# Mutating an antibody Fv against a Rhodococcus helix-two turn-helix protein

The target is an integration host factor-like helix-two turn-helix domain-containing protein from Rhodococcus.

Target sequence: MPDLSAEQRADARRVALEARTVRARALTEISAGRWTVPRLLAAAQAERALARTKVEAVLRALPGVGPVGSRVLLARAGIAENRRVGALTERQRRSLTEITEYPIRWRSDRIG

Starting Fv, numbered sequentially along each chain: VH: QVQLLQSGAELVRPGASVTLSCKASGYTFTSYAIHWVKQTPVRGLDWIGAFLIFFGASASNQKVKGRAILTADKSSSTAYMELRSLTSEDSAVYYCTRSEGGQGLDVWGTGTTVTVSS VL: DVLMTQTPLSLPVSLGGQASISCRSSQSLLGSDGNNYLEWYLQKPGQSPKLLIYKASNRASGVPDRFSGSGSGTDFTLKISRVETEDLGVYYCFQDLQIPLTFGGGTKLEIK

Backbone model:
Amino acid sequence: MPDLSAEQRADARRVALEARTVRARALTEISAGRWTVPRLLAAAQAERALARTKVEAVLRALPGVGPVGSRVLLARAGIAENRRVGALTERQRRSLTEITEYPIRWRSDRIG
Amino acid sequence: QVQLLQSGAELVRPGASVTLSCKASGYTFTSYAIHWVKQTPVRGLDWIGAFLIFFGASASNQKVKGRAILTADKSSSTAYMELRSLTSEDSAVYYCTRSEGGQGLDVWGTGTTVTVSS
Amino acid sequence: DVLMTQTPLSLPVSLGGQASISCRSSQSLLGSDGNNYLEWYLQKPGQSPKLLIYKASNRASGVPDRFSGSGSGTDFTLKISRVETEDLGVYYCFQDLQIPLTFGGGTKLEIK
């Protein structure tokens, strides 16, 4: 690749800003309860900005989930802490869907 | 009004187990995590663990070596901590407290005193 | 574990005076979202701890504006202007970023 022009550098900055905006909007939709995690995973198939989003960031957008909570949920789903949405295996996508869509599965574990 | 009501004082023998309860009222129980915190005069405040009610998932301090079991009962809005294999070092006041995730432990229970003695 | 070091251990103050309490962490408390996960609590004699500040600088509901938190990374400060008798007790800093979550050793605020 030859030297980047000032125009090419300006275009790169604009694309980066657009990506951050797309990501921020999707996370806001999760926080507001208007998007589900599976919906974000599906949108990421057509949206590179979402595919490059860390799964940790998606989980932390859920109500009641902070930095510690997201690590707990990632461990339960078998997902590495730095894994990006686009890098999830199908098994990991299914596990994440189950954890986020069926949140009250702990009931049977407490009947002892 | 938002409250966390804890069970009364416990006197137990070394080697036994104790289960502490924390009943929530005045808010949507499943929307918060419940944390457990130990207090002694010497060591001050020590975090024991957290239970993410909505997800049925927990984490705990390795210093309790898996002896702390965190659970909850959604139908009664009550969180529980079972502490096993008690020693005199477990004598303390134990608090439950709630968290909305990264926005602080905003409501605390009144504490339960546990005394472990022979 | 993240070590939380508070200074001073004891802080005598005149009523109406100012108080400043330092908390230093052995690791950065700056989360991936740009927030510092540092909290301040007050425990009055015979009472449970009460949340004062979260995310380093946000006052909890009902906390007077004479309490202010500042700092980032590893170095944080709680300031109290116009100290009142209801402010007396033990102040704790707390990090909510890394498991295990950890408290500082406490600072006792007392009248000169």

Nobody has measured binding here; every structure and outcome comes from computer prediction.

## Heavy F55G and light D96E

How do heavy F55G and light D96E affect complex formation? It is predicted to be strongly disfavoured. In the baseline, the best design so far, heavy F55 in CDR-H2 rests against target L62, V65 and L73, and its backbone hydrogen-bonds to target R76. Light D96 in CDR-L3 only grazes target P67 and V68. The mutant has no reliable docked position. Stripping the ring from a hydrophobic patch is a plausible cause, but light D96E may contribute.

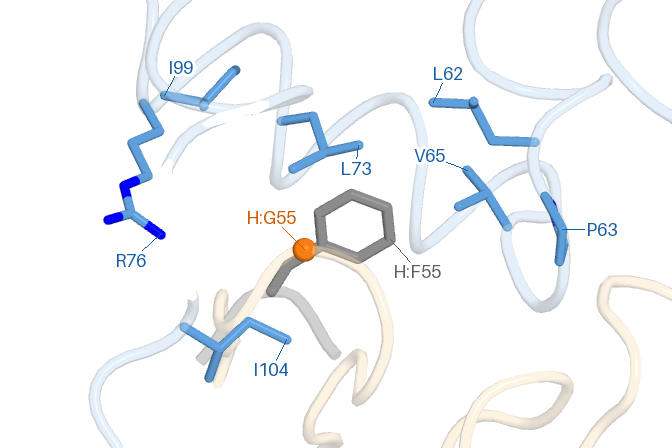
Heavy F55G near target L62, V65, L73 and R76, with the old side chain gray, the new one orange and target residues blue. Each close-up shows one of several predicted models, with close polar atoms joined by dashes; a bond that most other predictions lack is treated as absent in the text.

## Heavy G101T

Would heavy G101T hurt the binder's grip? Yes, the model expects it to weaken. This CDR-H3 glycine skims the target's G64–G66 loop. Threonine packs against target V65 and hydrogen-bonds to the backbone of target R60 and V65, while light Q98 loses its hydrogen bond to target R71. The added contacts do not explain the decline, though a side chain that branches so near the backbone may fit awkwardly.

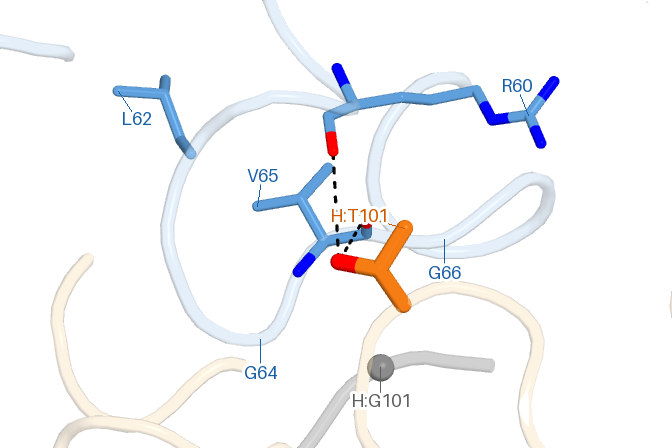
Heavy G101T beside target R60, G64, V65 and G66.

## Heavy I53L and light D33N

What follows for target engagement from heavy I53L and light D33N? Far weaker engagement is predicted. Heavy I53 in CDR-H2 leans on target W106, and light D33 in CDR-L1 forms a salt bridge with target R60. The model cannot place this mutant with confidence. Asparagine keeps aspartate's shape without its charge, making the salt bridge a suspect, although the pair leaves the blame unsettled.

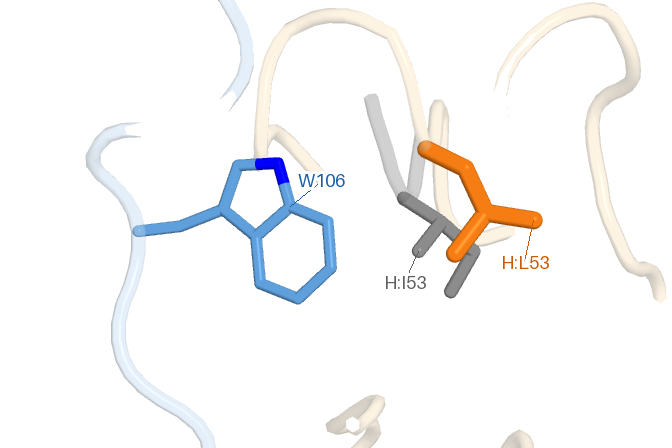
Heavy I53L next to target W106.

## Heavy S58T and heavy Q103R

How would you sum up binding with heavy S58T and Q103R? It is predicted to be essentially unaltered. Serine and threonine at heavy 58 in CDR-H2 both just brush target V72. At heavy 103 in CDR-H3, neither glutamine nor arginine makes lasting contact, so both mutations seem too peripheral to matter. Neither is kept.

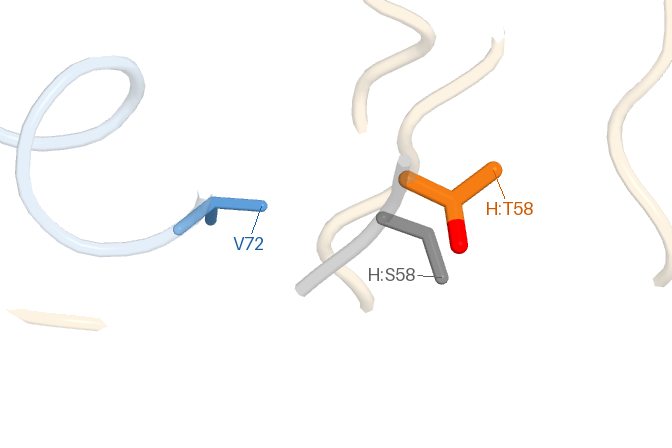
Heavy S58T near target V72.

## Heavy F54M and light L97E

Do heavy F54M and light L97E shift complex formation? The prediction leaves it about where it was. Methionine in CDR-H2 preserves phenylalanine's packing against target P103 and adds a backbone hydrogen bond to target W106. In CDR-L3, leucine's packing on target P67 gives way to a glutamate that meets target R71 with a salt bridge and a backbone hydrogen bond. Light Q98 loses its own bond to that arginine. Gains and losses may cancel, and the baseline stays.

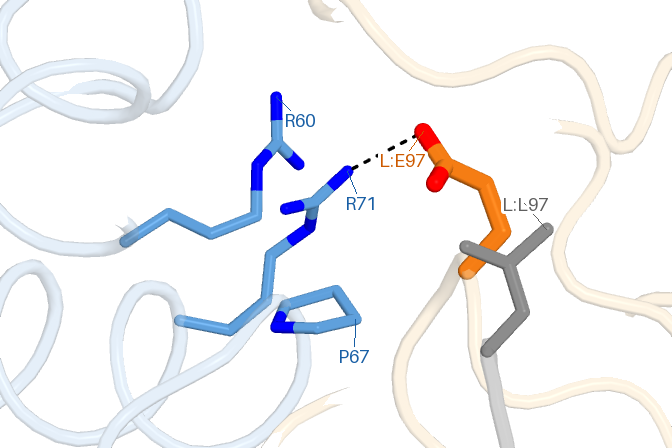
Light L97E with target R60, P67 and R71.

## Light D33S

Does light D33S loosen the binder's hold? Yes, and severely, in the model. Serine is short and neutral, so it cannot reproduce aspartate's salt bridge to target R60, and no dependable binding arrangement emerges. Because this mutation comes alone, it ties the loss to light 33 and strengthens the suspicion about light D33N.

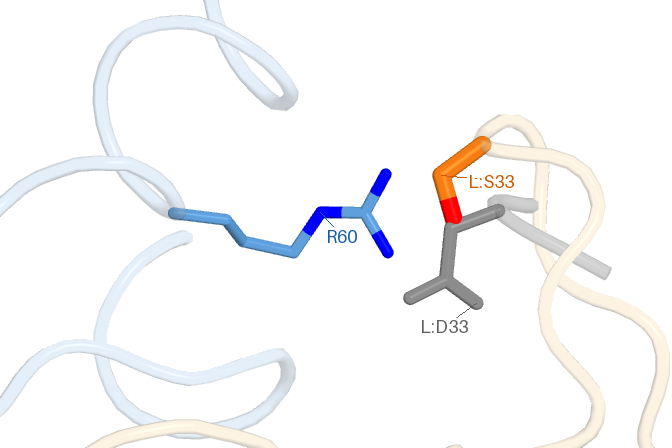
Light D33S facing target R60.

## Heavy E100V

What does heavy E100V mean for engagement? Weaker engagement is expected. The CDR-H3 glutamate shares a backbone-to-backbone hydrogen bond with target G64, whereas valine hardly reaches that residue. A side chain can influence how its own backbone lies, and a branched, hydrophobic one may suit this spot less well than an acidic one.

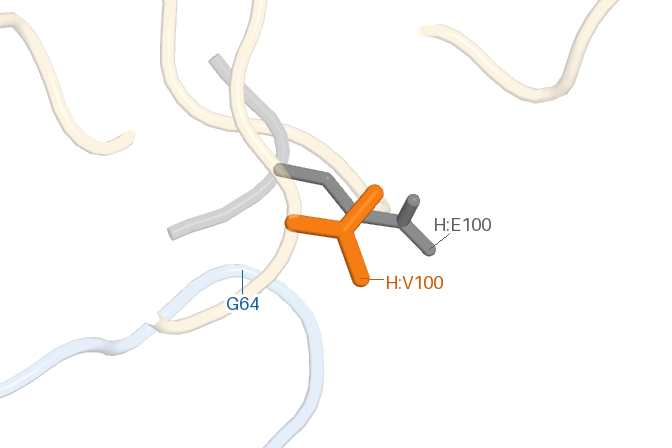
Heavy E100V beside target G64.

## Light D33H

What is the binding consequence of light D33H? Predicted binding is greatly reduced. Histidine can form hydrogen bonds but offers target R60 no negative charge, and again the Fv finds no trustworthy position. Small and large polar replacements both fare badly, which suggests that aspartate's charge is what counts.

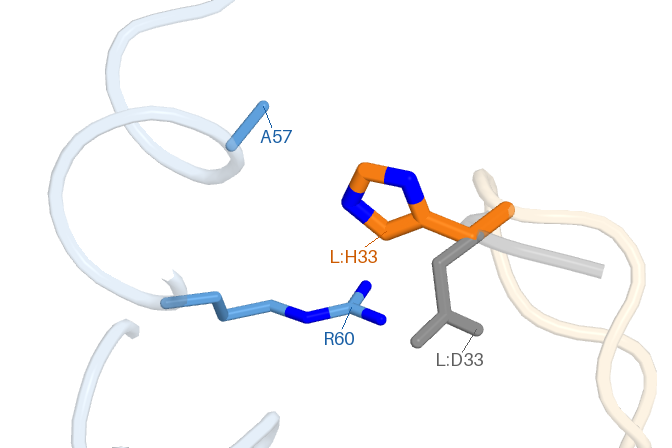
Light D33H near target A57 and R60.

## Heavy I53M and light D96E

Is complex formation favoured by heavy I53M with light D96E? No, it is predicted to be disfavoured. Methionine loses isoleucine's packing against target W106, while glutamate, like the aspartate before it, only skirts target P67 and V68. The Fv shifts, and light I99 comes away from target V68. Lost hydrophobic packing on both chains could explain the result, but either mutation might set it off.

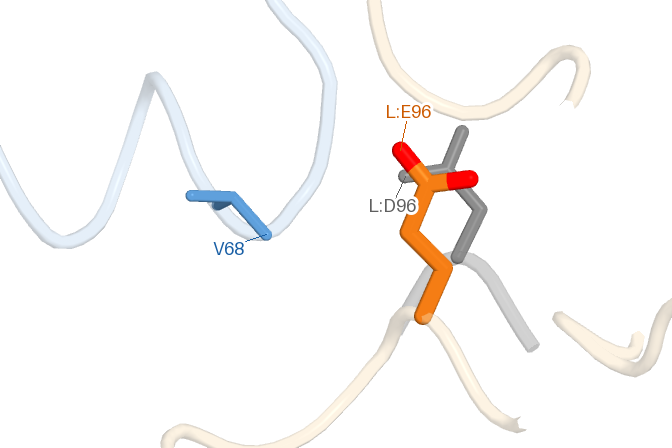
Light D96E near target V68.

## Heavy S31G and heavy G56L

Would heavy S31G and G56L weaken the grip? No, the modelled grip holds steady. Heavy 31 in CDR-H1 stays in faint contact with target G64. Heavy G56 in CDR-H2 lies at the fringe of target R76 and W106; leucine there packs on the tryptophan and makes a backbone hydrogen bond to the arginine. These extra contacts bring the pair no evident benefit, and it is set aside.

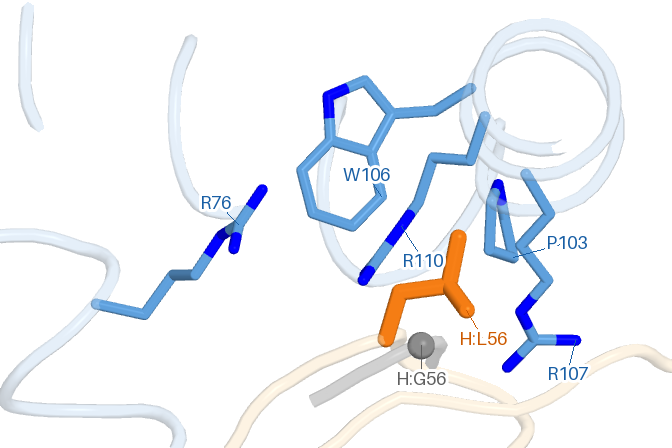
Heavy G56L among target R76, P103, W106, R107 and R110.

## Heavy E100D and light G31D

How does engagement respond to heavy E100D and light G31D? It is predicted to strengthen. Aspartate at heavy 100 gives up the backbone hydrogen bond to target G64 and only brushes G64 and V65. Light 31 in CDR-L1, previously without stable contact, now forms a salt bridge with target R60, despite lying near the like charge of target E56. Framework residue heavy K74 also gains packing on target R107. Another acid beside target R60 is an appealing explanation, but neither mutation is tested alone. Both enter the baseline.

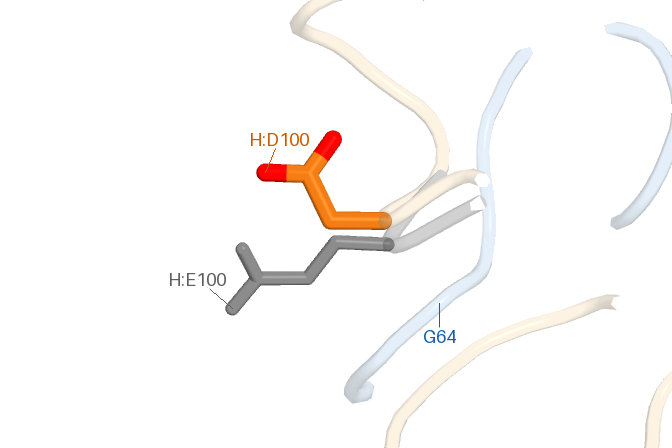
Heavy E100D next to target G64.

## Heavy I53Y

What becomes of binding with heavy I53Y? The model predicts reduced binding. In the updated baseline, isoleucine only grazes target I111. Tyrosine makes no sustained contact, although heavy G101 gains a backbone-to-backbone hydrogen bond with target G66. These contacts leave the decline largely unexplained; isoleucine may help shape CDR-H2.

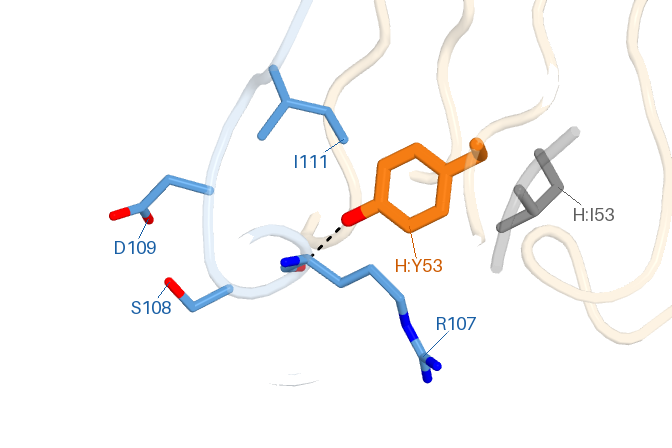
Heavy I53Y near target R107, S108, D109 and I111.

## Light D96W

What effect does light D96W have on complex formation? It is computed to be less favourable. Aspartate sits at the edge of target P67 and V68, and tryptophan packs against the proline, while heavy K74 loses its packing on target R107. A change so far away suggests that the bulky ring may nudge the whole Fv.

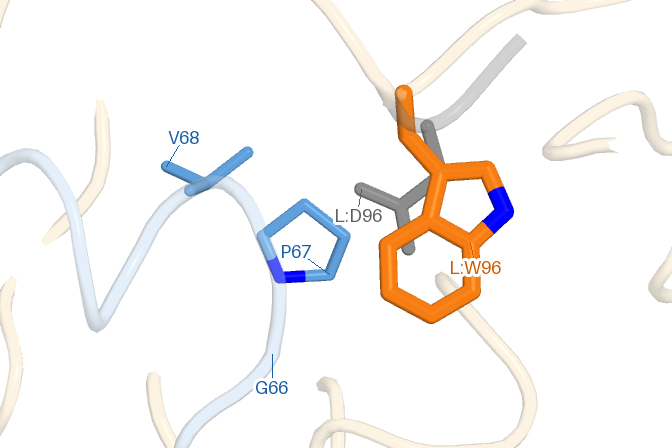
Light D96W beside target G66, P67 and V68.

## Heavy G101R

Would heavy G101R hurt the grip? No, it is expected to improve it. Glycine lightly touches target G64 through P67. Arginine packs along target L62 and P63 and hydrogen-bonds to the backbone of target A61, and heavy D100 gains a hydrogen bond to the backbone of target G64. A long, flexible side chain can apparently lie along this loop in a way threonine cannot, though threonine was tried on an earlier baseline. Heavy G101R is carried forward.

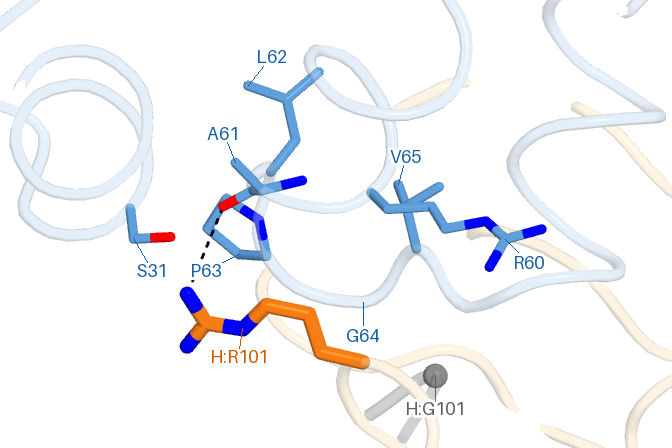
Heavy G101R with target S31, R60, A61, L62, P63 and G64.

## Heavy S58T

Does heavy S58T by itself alter engagement? Probably not, according to the prediction. Serine grazes target V72 and G112, and threonine grazes only V72. As before, the extra methyl group seems to find little to do, so the baseline keeps serine.

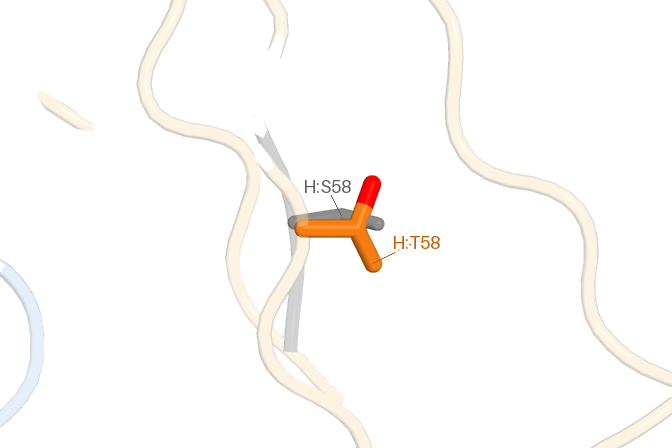
Heavy S58T, with the old binder laid onto the new pose and no target residue near enough to draw.

## Heavy G56Q and light D31Q

Where do heavy G56Q and light D31Q leave binding? It is predicted to fall sharply. Heavy 56 has only slight contact with target R76 either way. Light D31 by now forms salt bridges with target R60 and R71, and glutamine exchanges them for a hydrogen bond to target E56. New packing of heavy R101 on target A61 and a restored bond from light Q98 to target R71 do not compensate. The lost charge is the likelier cause, especially as heavy 56 earlier tolerated leucine, but it is not isolated.

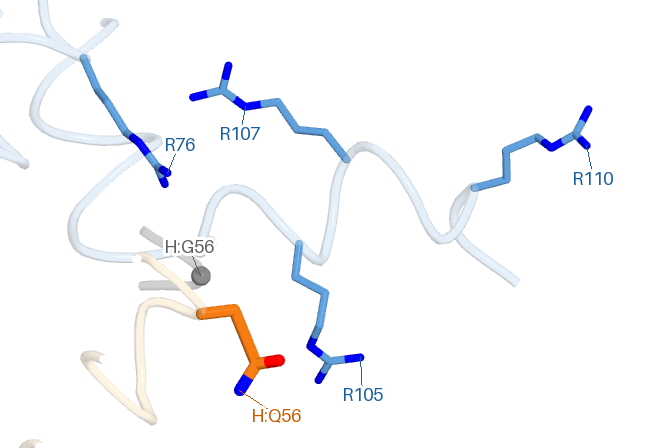
Heavy G56Q near target R76, R105, R107 and R110.

## Heavy L52Y and heavy F54K

What do heavy L52Y and F54K do to complex formation? It is predicted to be favoured. Leucine in CDR-H2 rests on target G69 and L73. Tyrosine spreads over target V65, G69 and V72 and hydrogen-bonds to the backbone of G69. Lysine at heavy 54 retains little of phenylalanine's contact with target P103. Heavy R101 gains packing on target G66, while light L97 loses it on target P67. A flat ring plausibly suits the helix surface that glycine leaves open, though the credit belongs to the pair. Both mutations are kept.

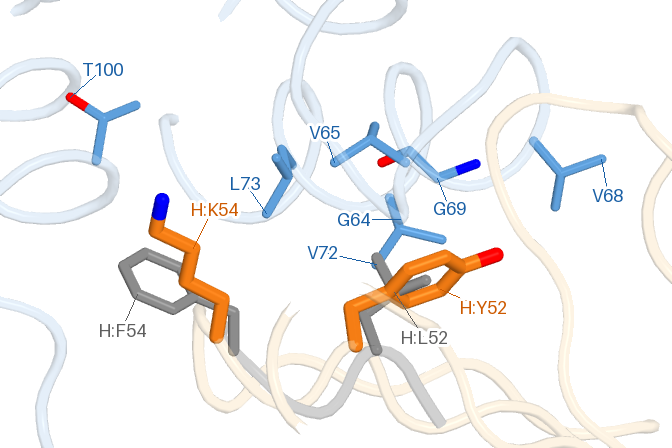
Heavy L52Y and F54K with target V65, G69, V72 and L73.

## The final design

The best design overall carries heavy L52Y, F54K, E100D and G101R with light G31D. Its predicted binding is far better than the starting Fv's, and its interface is modelled with confidence.

Final sequence: VH: QVQLLQSGAELVRPGASVTLSCKASGYTFTSYAIHWVKQTPVRGLDWIGAFYIKFGASASNQKVKGRAILTADKSSSTAYMELRSLTSEDSAVYYCTRSDRGQGLDVWGTGTTVTVSS VL: DVLMTQTPLSLPVSLGGQASISCRSSQSLLDSDGNNYLEWYLQKPGQSPKLLIYKASNRASGVPDRFSGSGSGTDFTLKISRVETEDLGVYYCFQDLQIPLTFGGGTKLEIK

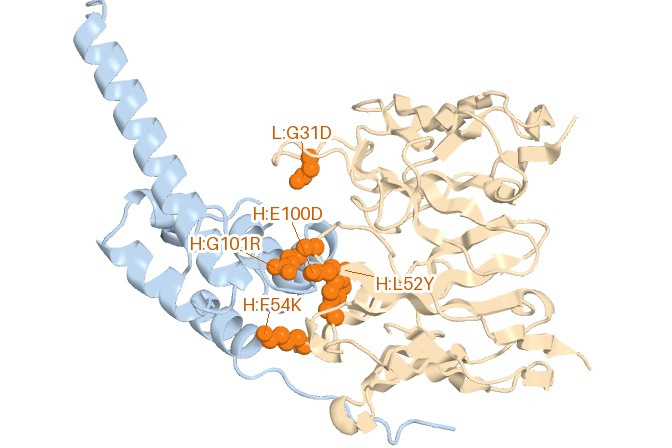
The whole final complex, with the target pale blue, the binder pale orange and side chains that differ from the start as orange spheres.

## What this target wants from a binder

The predictions favour acidic side chains facing target R60. Light D33 has the firmest support, and light D31 joins it, with evidence only from paired mutations.

They also favour aromatic cover for the hydrophobic surface nearby. Heavy F55 lies against target L62, V65, L73 and T100, and heavy Y52 against target V65, G69 and V72, though neither position is tested alone. Light Y37 covers target P67, while aliphatic light I99 and L101 meet target V68.

Around the target's A61–G66 stretch, the model prefers polar groups that can reach exposed backbone. Heavy D100 bonds to target G64, and long heavy R101 lies along the loop while bonding to target A61 and S31.

The predictions argue against removing the CDR-L1 charges, putting valine at heavy 100 or threonine at heavy 101, and placing tryptophan at light 96. Every mutant that replaces heavy I53 or light D96 also fares worse, as does the one that removes the heavy F55 ring. Heavy 54 and 58 appear more forgiving, and extra contacts alone do not ensure better predicted binding.